# Designing a minibinder against a DUF2778 protein

A surface made mostly of loops, with charged side chains, exposed backbone and nonpolar groups close together, poses an awkward chemical problem. A binder has to cover the nonpolar parts while giving partners to the polar groups it shields from water. The site considered here, on a DUF2778 domain-containing protein from Enterobacterales, is such a surface.

Target sequence: MPWEYYVRKAEFYLNGEFRFTANYAGARGFYNDPDFECEKNKGPLPRGRYRIEPPRDSDRTGRYTLPLTPNSANNMCNRVAFAIHGDSIRDPGGASQGCIILKLKFREALWDSGDRELIVK

Starting minibinder, 87 residues: QEELDFRTDDDLEDFLERNPGEEARRRVVRFLARLARRRGRPSAREARLYESLVAQSRALLASGVSDEEFAERMSAIYSDFQRRLIQ

Backbone model:
Amino acid sequence: MPWEYYVRKAEFYLNGEFRFTANYAGARGFYNDPDFECEKNKGPLPRGRYRIEPPRDSDRTGRYTLPLTPNSANNMCNRVAFAIHGDSIRDPGGASQGCIILKLKFREALWDSGDRELIVK
Amino acid sequence: QEELDFRTDDDLEDFLERNPGEEARRRVVRFLARLARRRGRPSAREARLYESLVAQSRALLASGVSDEEFAERMSAIYSDFQRRLIQ
Repeated sequence: MPWEYYVRKAEFYLNGEFRFTANYAGARGFYNDPDFECEKNKGPLPRGRYRIEPPRDSDRTGRYTLPLTPNSANNMCNRVAFAIHGDSIRDPGGASQGCIILKLKFREALWDSGDRELIVK
Repeated sequence: QEELDFRTDDDLEDFLERNPGEEARRRVVRFLARLARRRGRPSAREARLYESLVAQSRALLASGVSDEEFAERMSAIYSDFQRRLIQ
């Protein structure tokens, strides 16, 4: 079964069961609001299907970043470069221009599950 | 005693896991106090949230709890701060 992420509630489900809550997705003024999914650098990632890619360390997004590859059927509104990563400590609440901000232990749980499909709703 | 310079909340938690002892805990609290003094023009609400974060971290340091308990409670304090900040 794929992972499900409910943008408005910031909630992750696996096999129909709640697992954990993200910190947020989207920029200040646009947190967790899927009505703004086509607003570049503002709203959360567009709803649709994504593949969860292997964790990597990034100078921009920090350790254990999980890149997300959108399905070709998604309407991405010409937006690119989505991932799941941690929050900025110097600018808390400002780490996302659309990416899902999620604690390290929960990013580890996503990857360790072996389930690589994410449905953003 | 080099000044701490965390970029992400994960770095802070990782530091506490890797660095036992009272000095490490003091350095984290000092970092948070320095972070709270850093500014543009925070709103009154933001200022109060940073003040509360620092006050709680100092109280936890003074309580003398174990390294494991400090890390756990510091993570909870910071997570609550994050949640309130984005509300």

All structures and effects on binding are computed, reflecting a model's judgment of the interface rather than any measurement. Each variant is made from the running best and compared with it, and its changes are carried forward only where stated. Changes are always in the binder.

## The nonpolar contacts and the edge of helix 1

Phe31Glu+Tyr78His is predicted to destabilize the complex greatly. In the starting binder, Phe31 of helix 2 and Tyr78 of helix 4 both rest against target Ile89. Glu31 makes no lasting contact, and His78 only grazes that isoleucine. Replacing large aromatic side chains with more polar ones probably leaves it poorly covered, and a new salt bridge from binder Asp9 to target Lys103 does not compensate.

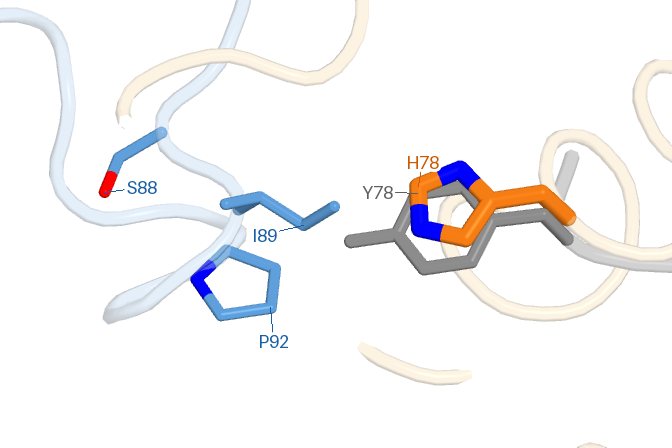
Tyr78His near target Ser88, Ile89 and Pro92, with the old side chain gray, the new one orange and target residues blue. The close-ups each come from a single predicted structure, whose polar contacts are dashed; the description keeps to bonds found in a majority of the models.

Asp14Leu+Arg18Phe+Leu35Phe is predicted to destabilize the complex. In helix 1, Leu14 trades a salt bridge with target Arg63 for packing against target Arg63 and Leu104, while Phe18 removes a positive charge near that arginine. Phe35 extends its position's contact from target Ile89 to Arg90 and Pro92 as well. The lost ion pair may outweigh the added packing.

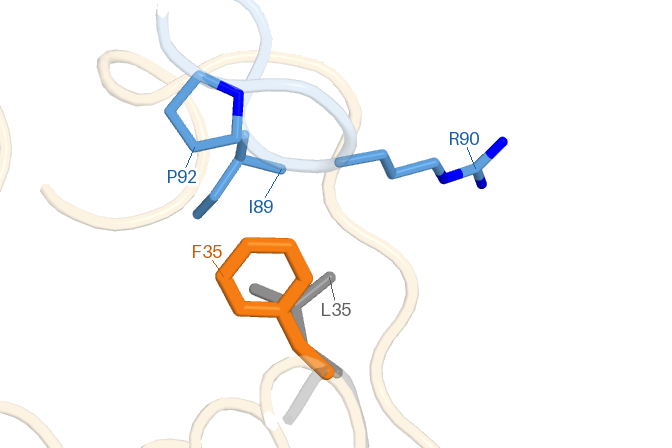
Leu35Phe beside target Ile89, Arg90 and Pro92.

## The N-terminal loop, helix 1 and the tip of helix 4

For Arg7Gly+Thr8Ser+Ile86Ala, the prediction is a large destabilization, and the binder cannot be placed reliably. Binder Arg7 normally hydrogen-bonds to the backbone of target Asp59 and pairs main chains with target Ile89, while Thr8 makes only glancing contacts. Binder Ile86 lies against target Tyr24 and Tyr31. Glycine may loosen the loop, and alanine may be too short to cover the tyrosines.

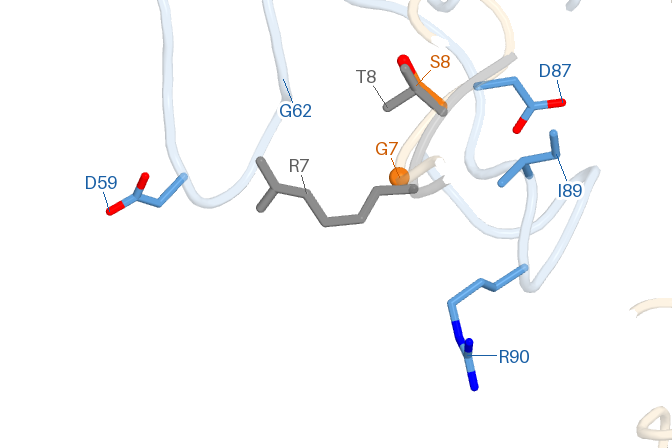
Arg7Gly+Thr8Ser with target Asp59, Gly62, Asp87, Ile89 and Arg90.

Asp10Glu+Arg18Pro+Phe31Leu is predicted to destabilize the complex. The pose shifts, and binder residue 10 leaves target Leu104 and Arg107 for target Arg63 and the backbone of Ile89. Binder Asp9 loses a hydrogen bond to the backbone of target Asp87, although Leu31 still meets target Ile89. Pro18 has no steady partner, but a proline could distort helix 1 and so account for the shift.

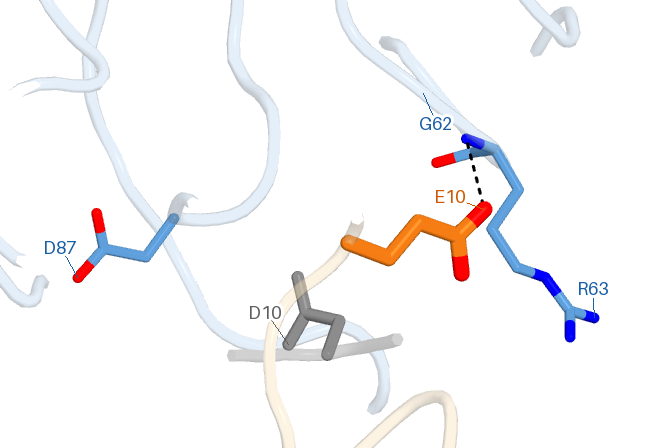
Asp10Glu near target Gly62, Arg63 and Asp87, with the old binder laid onto the new pose.

Thr8Asn+Asp9Ala+Ile86Ala is predicted to destabilize the complex severely, leaving no dependable binding mode. Binder Thr8 has little contact to lose, but Asp9 sits against target Asp87 and hydrogen-bonds to its backbone despite their like charges. The alanines remove that polar side chain and shorten the one facing the target tyrosines, and either loss could be responsible.

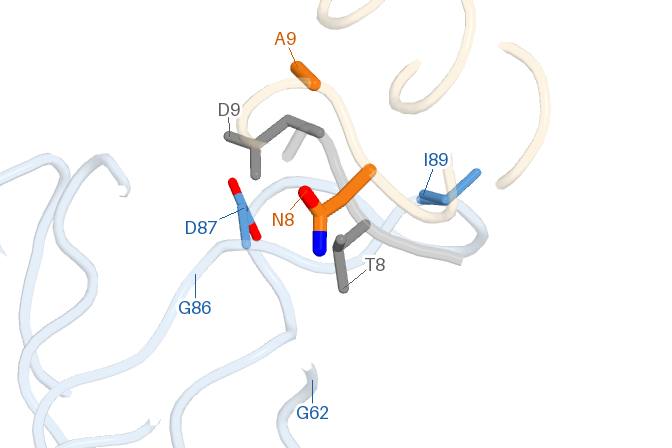
Thr8Asn+Asp9Ala alongside target Gly62, Gly86, Asp87 and Ile89.

Arg18Ser+Met74Leu+Ile86Arg leaves predicted stability essentially unchanged, so the running best stays. Ser18 removes a like charge near target Arg63, and binder position 74 has no steady contact before or after. Arg86 still lies along target Tyr24 and Tyr31 and adds packing and a hydrogen bond to the backbone of target Asn23, while binder Arg7 loses its bond to target Asp59. Arginine's long aliphatic stem may substitute for isoleucine.

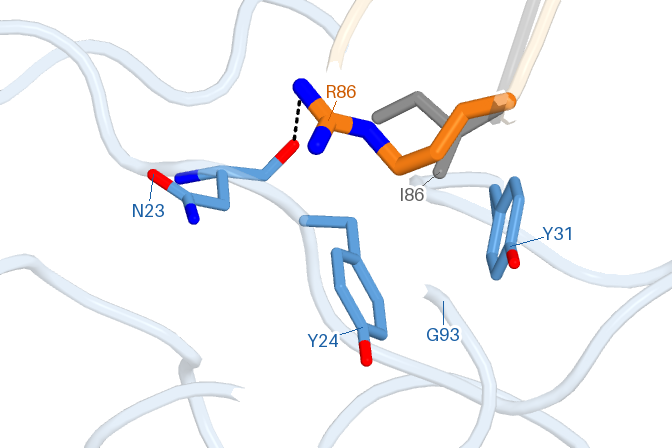
Ile86Arg among target Asn23, Tyr24, Tyr31 and Gly93.

With Asp9His+Asp10Phe, the complex is predicted to be far less stable, and its geometry becomes uncertain. In the running best, Asp9 bonds to the backbone of target Asp87, while Asp10 bonds to the backbone of target Leu104 and forms a salt bridge with target Arg107. Bulky rings are probably poor replacements for these carboxylates, and a phenylalanine side chain can make neither polar interaction.

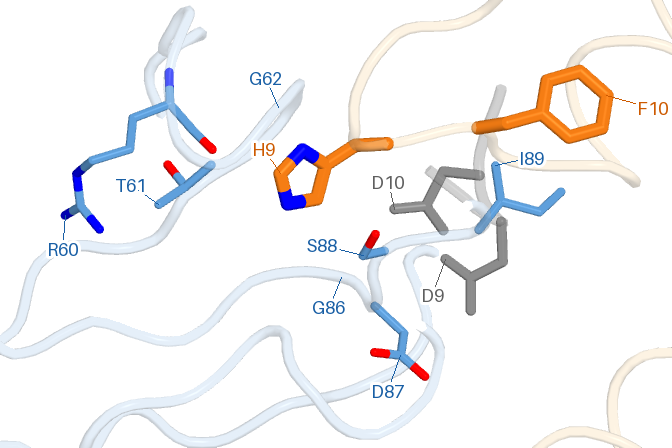
Asp9His+Asp10Phe laid onto the earlier design's pose, near target Arg60 to Gly62 and Gly86 to Ile89.

Arg7Glu+Asp9Gln is predicted to destabilize the complex strongly, and no trustworthy pose emerges. A glutamate side chain cannot donate the hydrogen bond that binder Arg7 gives to the backbone of target Asp59. Gln9 removes a negative charge beside target Asp87, but its extra length may disturb the close fit there.

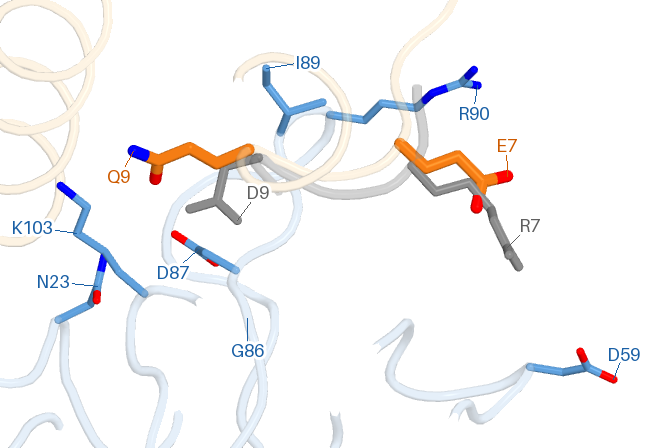
Arg7Glu+Asp9Gln with target residues including Asp59, Asp87, Ile89, Arg90 and Lys103.

## The target's Lys103 and Arg107 patch

Asp10Glu+Ser79Asp is predicted to stabilize the complex and becomes the running best. Glu10 keeps the contacts with target Leu104 and Arg107, while Asp79 in helix 4 turns a hydrogen bond to target Lys103 into a salt bridge. Binder Asp9 also pairs with that lysine, giving up its hydrogen bonds to target Asp87. Binder Arg7 gains contact with target Arg90, binder Gln82 bonds to target Asn23, and binder Phe6 leaves target Ile89. Better charge matching is a plausible cause, though neither change is isolated. Glu10 is evidently compatible with this site, which suggests that the earlier shift involved its companion changes.

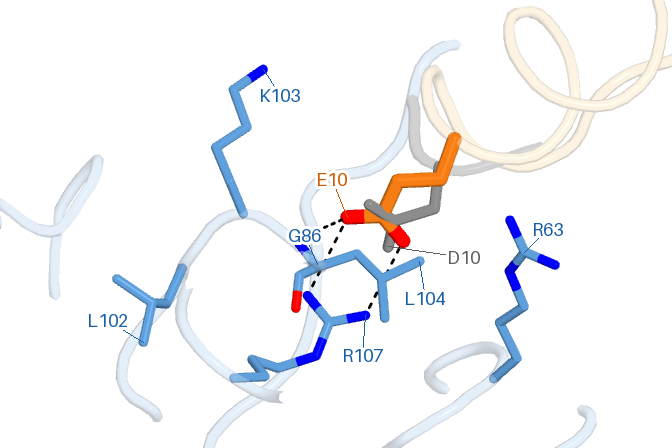
Asp10Glu with target Arg63, Gly86, Leu102, Lys103, Leu104 and Arg107.

Glu10Phe+Asp79Leu brings a large predicted destabilization. Both positions lose their salt bridges, and the binder adopts a different pose, with Phe10 against target Asp87 and Ile89 and Leu79 against target Asn23. Nonpolar side chains seem unable to hold the binder on the basic patch.

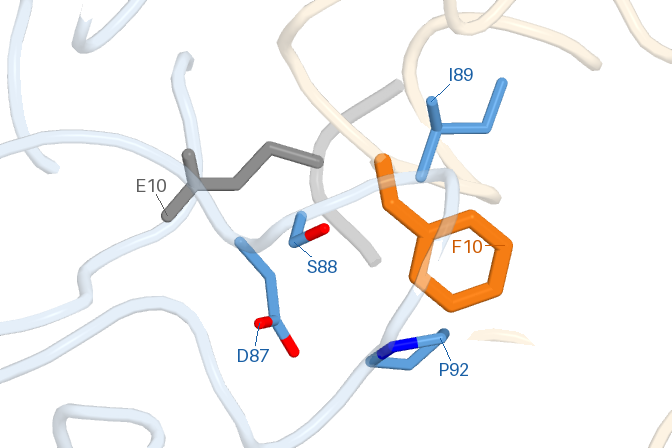
Glu10Phe near target Asp87, Ser88, Ile89 and Pro92, with the old binder laid onto the new pose.

## The target's Pro92, Tyr24 and Tyr31

Asp5His+Leu12Val+Leu85Phe is predicted to destabilize the complex greatly. His5 only brushes target Arg90, where aspartate forms a salt bridge, and binder Arg7 also loses its packing there. Val12, like leucine, scarcely reaches target Ile89. Phe85 stays on target Pro92, joined by binder Phe81, while binder Arg39 comes near the like-charged target Arg28. Poorer electrostatics may explain the result.

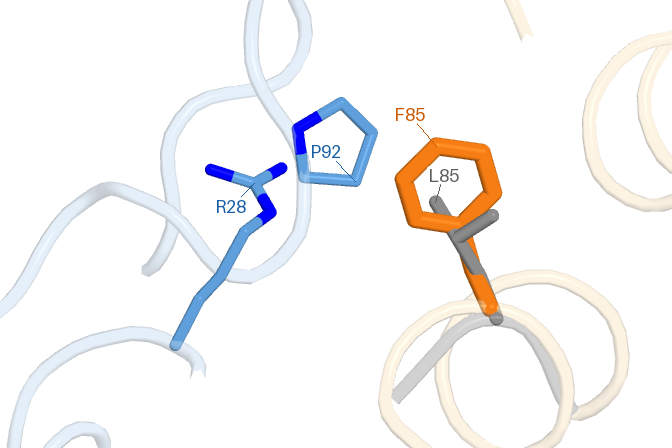
Leu85Phe with target Arg28 and Pro92.

Thr8Ser+Glu46Arg+Ile86Leu is predicted to stabilize the complex, and all three changes join the running best. Leu86 keeps target Tyr24 and Tyr31 and exchanges target Gly93 for Asn23, while binder Asp11 gains a salt bridge with target Arg63. Ser8 remains marginal. Arg46 in helix 3, at a position previously without steady contact, approaches target Arg28, which would ordinarily repel it. The leucine's fit or the new ion pair may outweigh that cost.

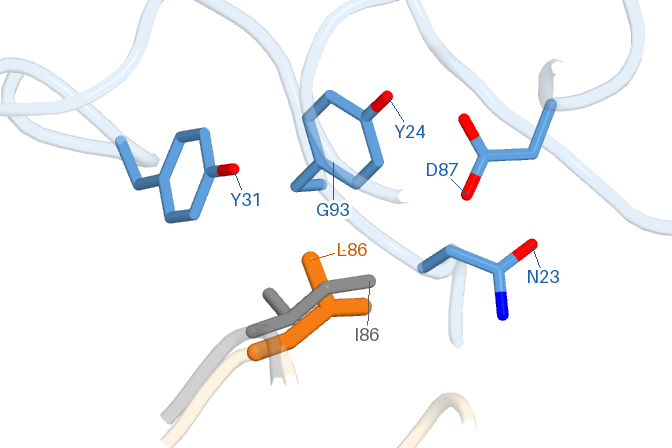
Ile86Leu among target Asn23, Tyr24, Tyr31, Asp87 and Gly93.

## The polar network around the target's Asp87 and Arg63

For Arg7Ser+Gln82His, a strong destabilization is predicted. Ser7 keeps the main-chain pairing with target Ile89 but loses the bond to target Asp59. Binder Gln82 hydrogen-bonds to target Asn23, Asp87 and Lys103, whereas His82 bonds only to the aspartate and merely leans on the asparagine. The salt bridges of binder Asp9 and Asp11 also disappear, as does the contact of binder Leu86 with target Tyr31, suggesting that these interactions support one another.

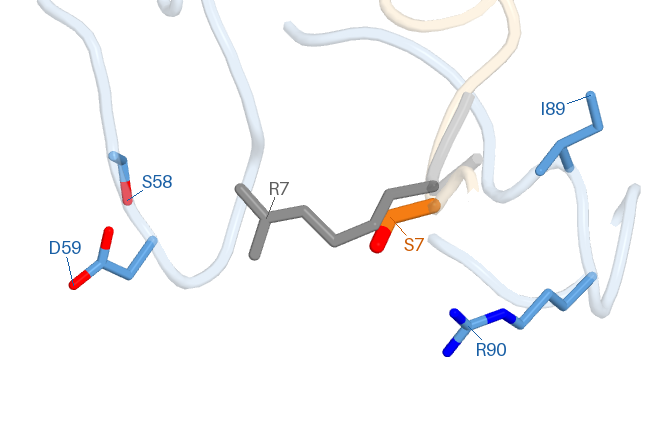
Arg7Ser beside target Ser58, Asp59, Ile89 and Arg90.

Asp14Thr+Tyr50Phe is predicted to destabilize the complex severely, with no reliable placement of the binder. In the running best, Asp14 only skims target Arg63 and Tyr50 hardly meets target Pro92, so the contacts do not explain an effect this large.

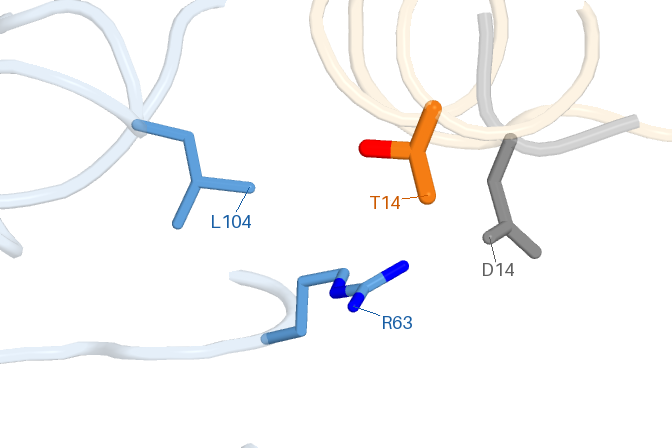
Asp14Thr near target Arg63 and Leu104.

Ser8Thr+Glu10Asp+Asp79Ser, which restores the starting residues at these positions, is predicted to destabilize the complex greatly. Thr8 makes only light contacts, and Asp10 keeps target Leu104 and Arg107. Target Lys103, however, loses its salt bridges to binder positions 9 and 79, with Ser79 offering a hydrogen bond instead. Binder Asp9 returns to the backbone of target Asp87, and binder Phe6 trades its bond to target Arg90 for contact with Ile89. This largely mirrors Asp10Glu+Ser79Asp and supports the inference that charge pairing at the lysine matters.

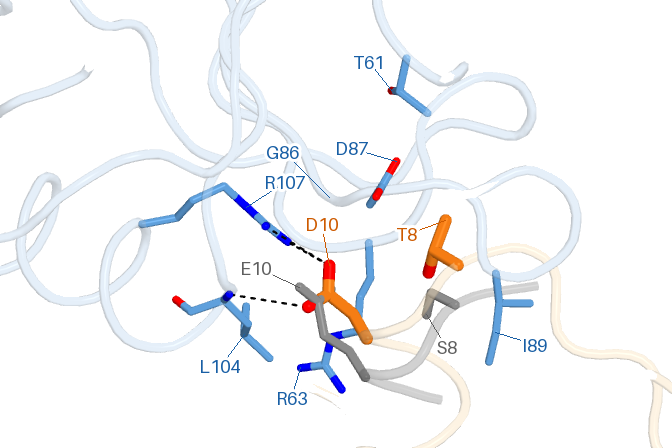
Ser8Thr+Glu10Asp with target residues including Asp87, Ile89, Leu104 and Arg107.

## The loop and helix 2 around the target's Ile89

With Arg7Ala+Asp14Glu+Leu35Asp, the predicted destabilization is large and the pose is unresolved. Ala7 lacks the side chain that reaches target Asp59, and Asp35 puts a charge where leucine meets target Ile89. Either seems a likelier cause than the conservative change at binder position 14, on the fringe of target Arg63, though that cannot be excluded.

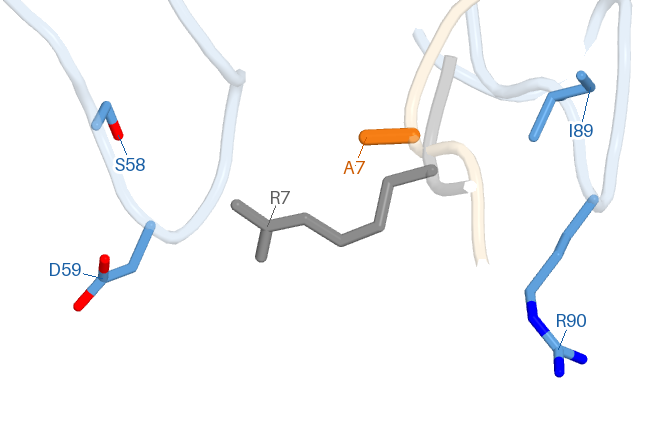
Arg7Ala with target Ser58, Asp59, Ile89 and Arg90.

Arg7Gly+Arg46Ala+Leu86Ala is predicted to destabilize the complex strongly, and no credible arrangement is found. Ala46 removes a like charge near target Arg28. Any benefit is presumably overwhelmed by cutting back the side chains that reach target Asp59 from the loop and target Asn23, Tyr24 and Tyr31 from helix 4.

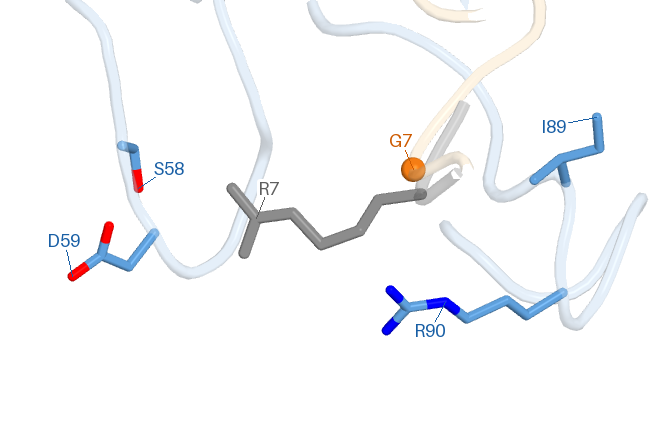
Arg7Gly laid onto the earlier design's pose, beside target Ser58, Asp59, Ile89 and Arg90.

Phe31Leu+Leu35Glu gives a far less stable predicted complex, with the binder's position in doubt. Both original side chains press against target Ile89. Leu31 keeps that contact in an earlier variant, so the charge of Glu35 is the stronger suspect, although the smaller residue at position 31 may contribute.

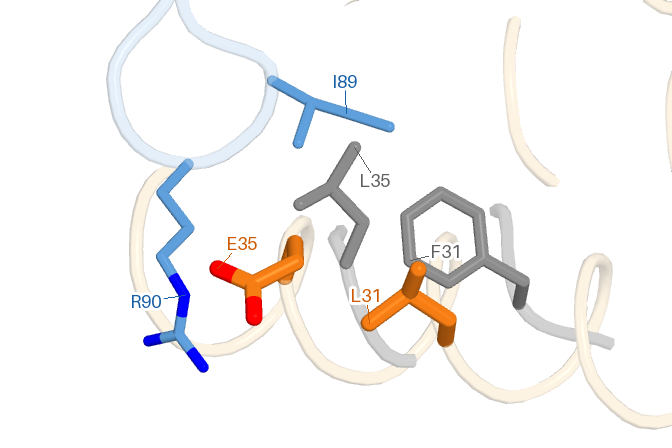
Phe31Leu+Leu35Glu near target Ile89 and Arg90.

## The whole interface

The best design overall carries Thr8Ser+Asp10Glu+Glu46Arg+Ser79Asp+Ile86Leu. It is predicted to form a far more stable complex than the starting design, and its interface is modelled with confidence.

Final sequence: QEELDFRSDEDLEDFLERNPGEEARRRVVRFLARLARRRGRPSARRARLYESLVAQSRALLASGVSDEEFAERMSAIYDDFQRRLLQ

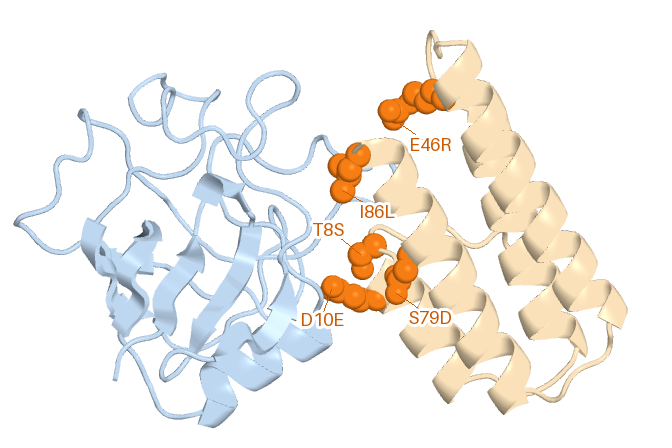
The final complex, with the target pale blue, the binder pale orange and side chains that differ from the start as orange spheres.

The predictions favor a nonpolar cover for target Ile89, supplied by binder Phe31, Leu35 and Tyr78, with binder Leu85 on target Pro92. At binder position 86 they favor enough aliphatic length to lie along target Tyr24 and Tyr31, as leucine does.

Around these contacts they favor acidic side chains facing the target's basic ones: binder Asp9 and Asp79 for target Lys103, Glu10 for target Arg107, Asp5 for target Arg90 and Asp11 for target Arg63. They also favor keeping binder Arg7, which bonds to the target backbone, and the amide of binder Gln82, which links target Asn23, Asp87 and Lys103.

Because every variant combines changes, these assignments are inferences. Within that limit, the predictions argue against acids at binder positions 31 and 35, nonpolar replacements for the paired acids, proline within helix 1, and short side chains at positions 7 and 86.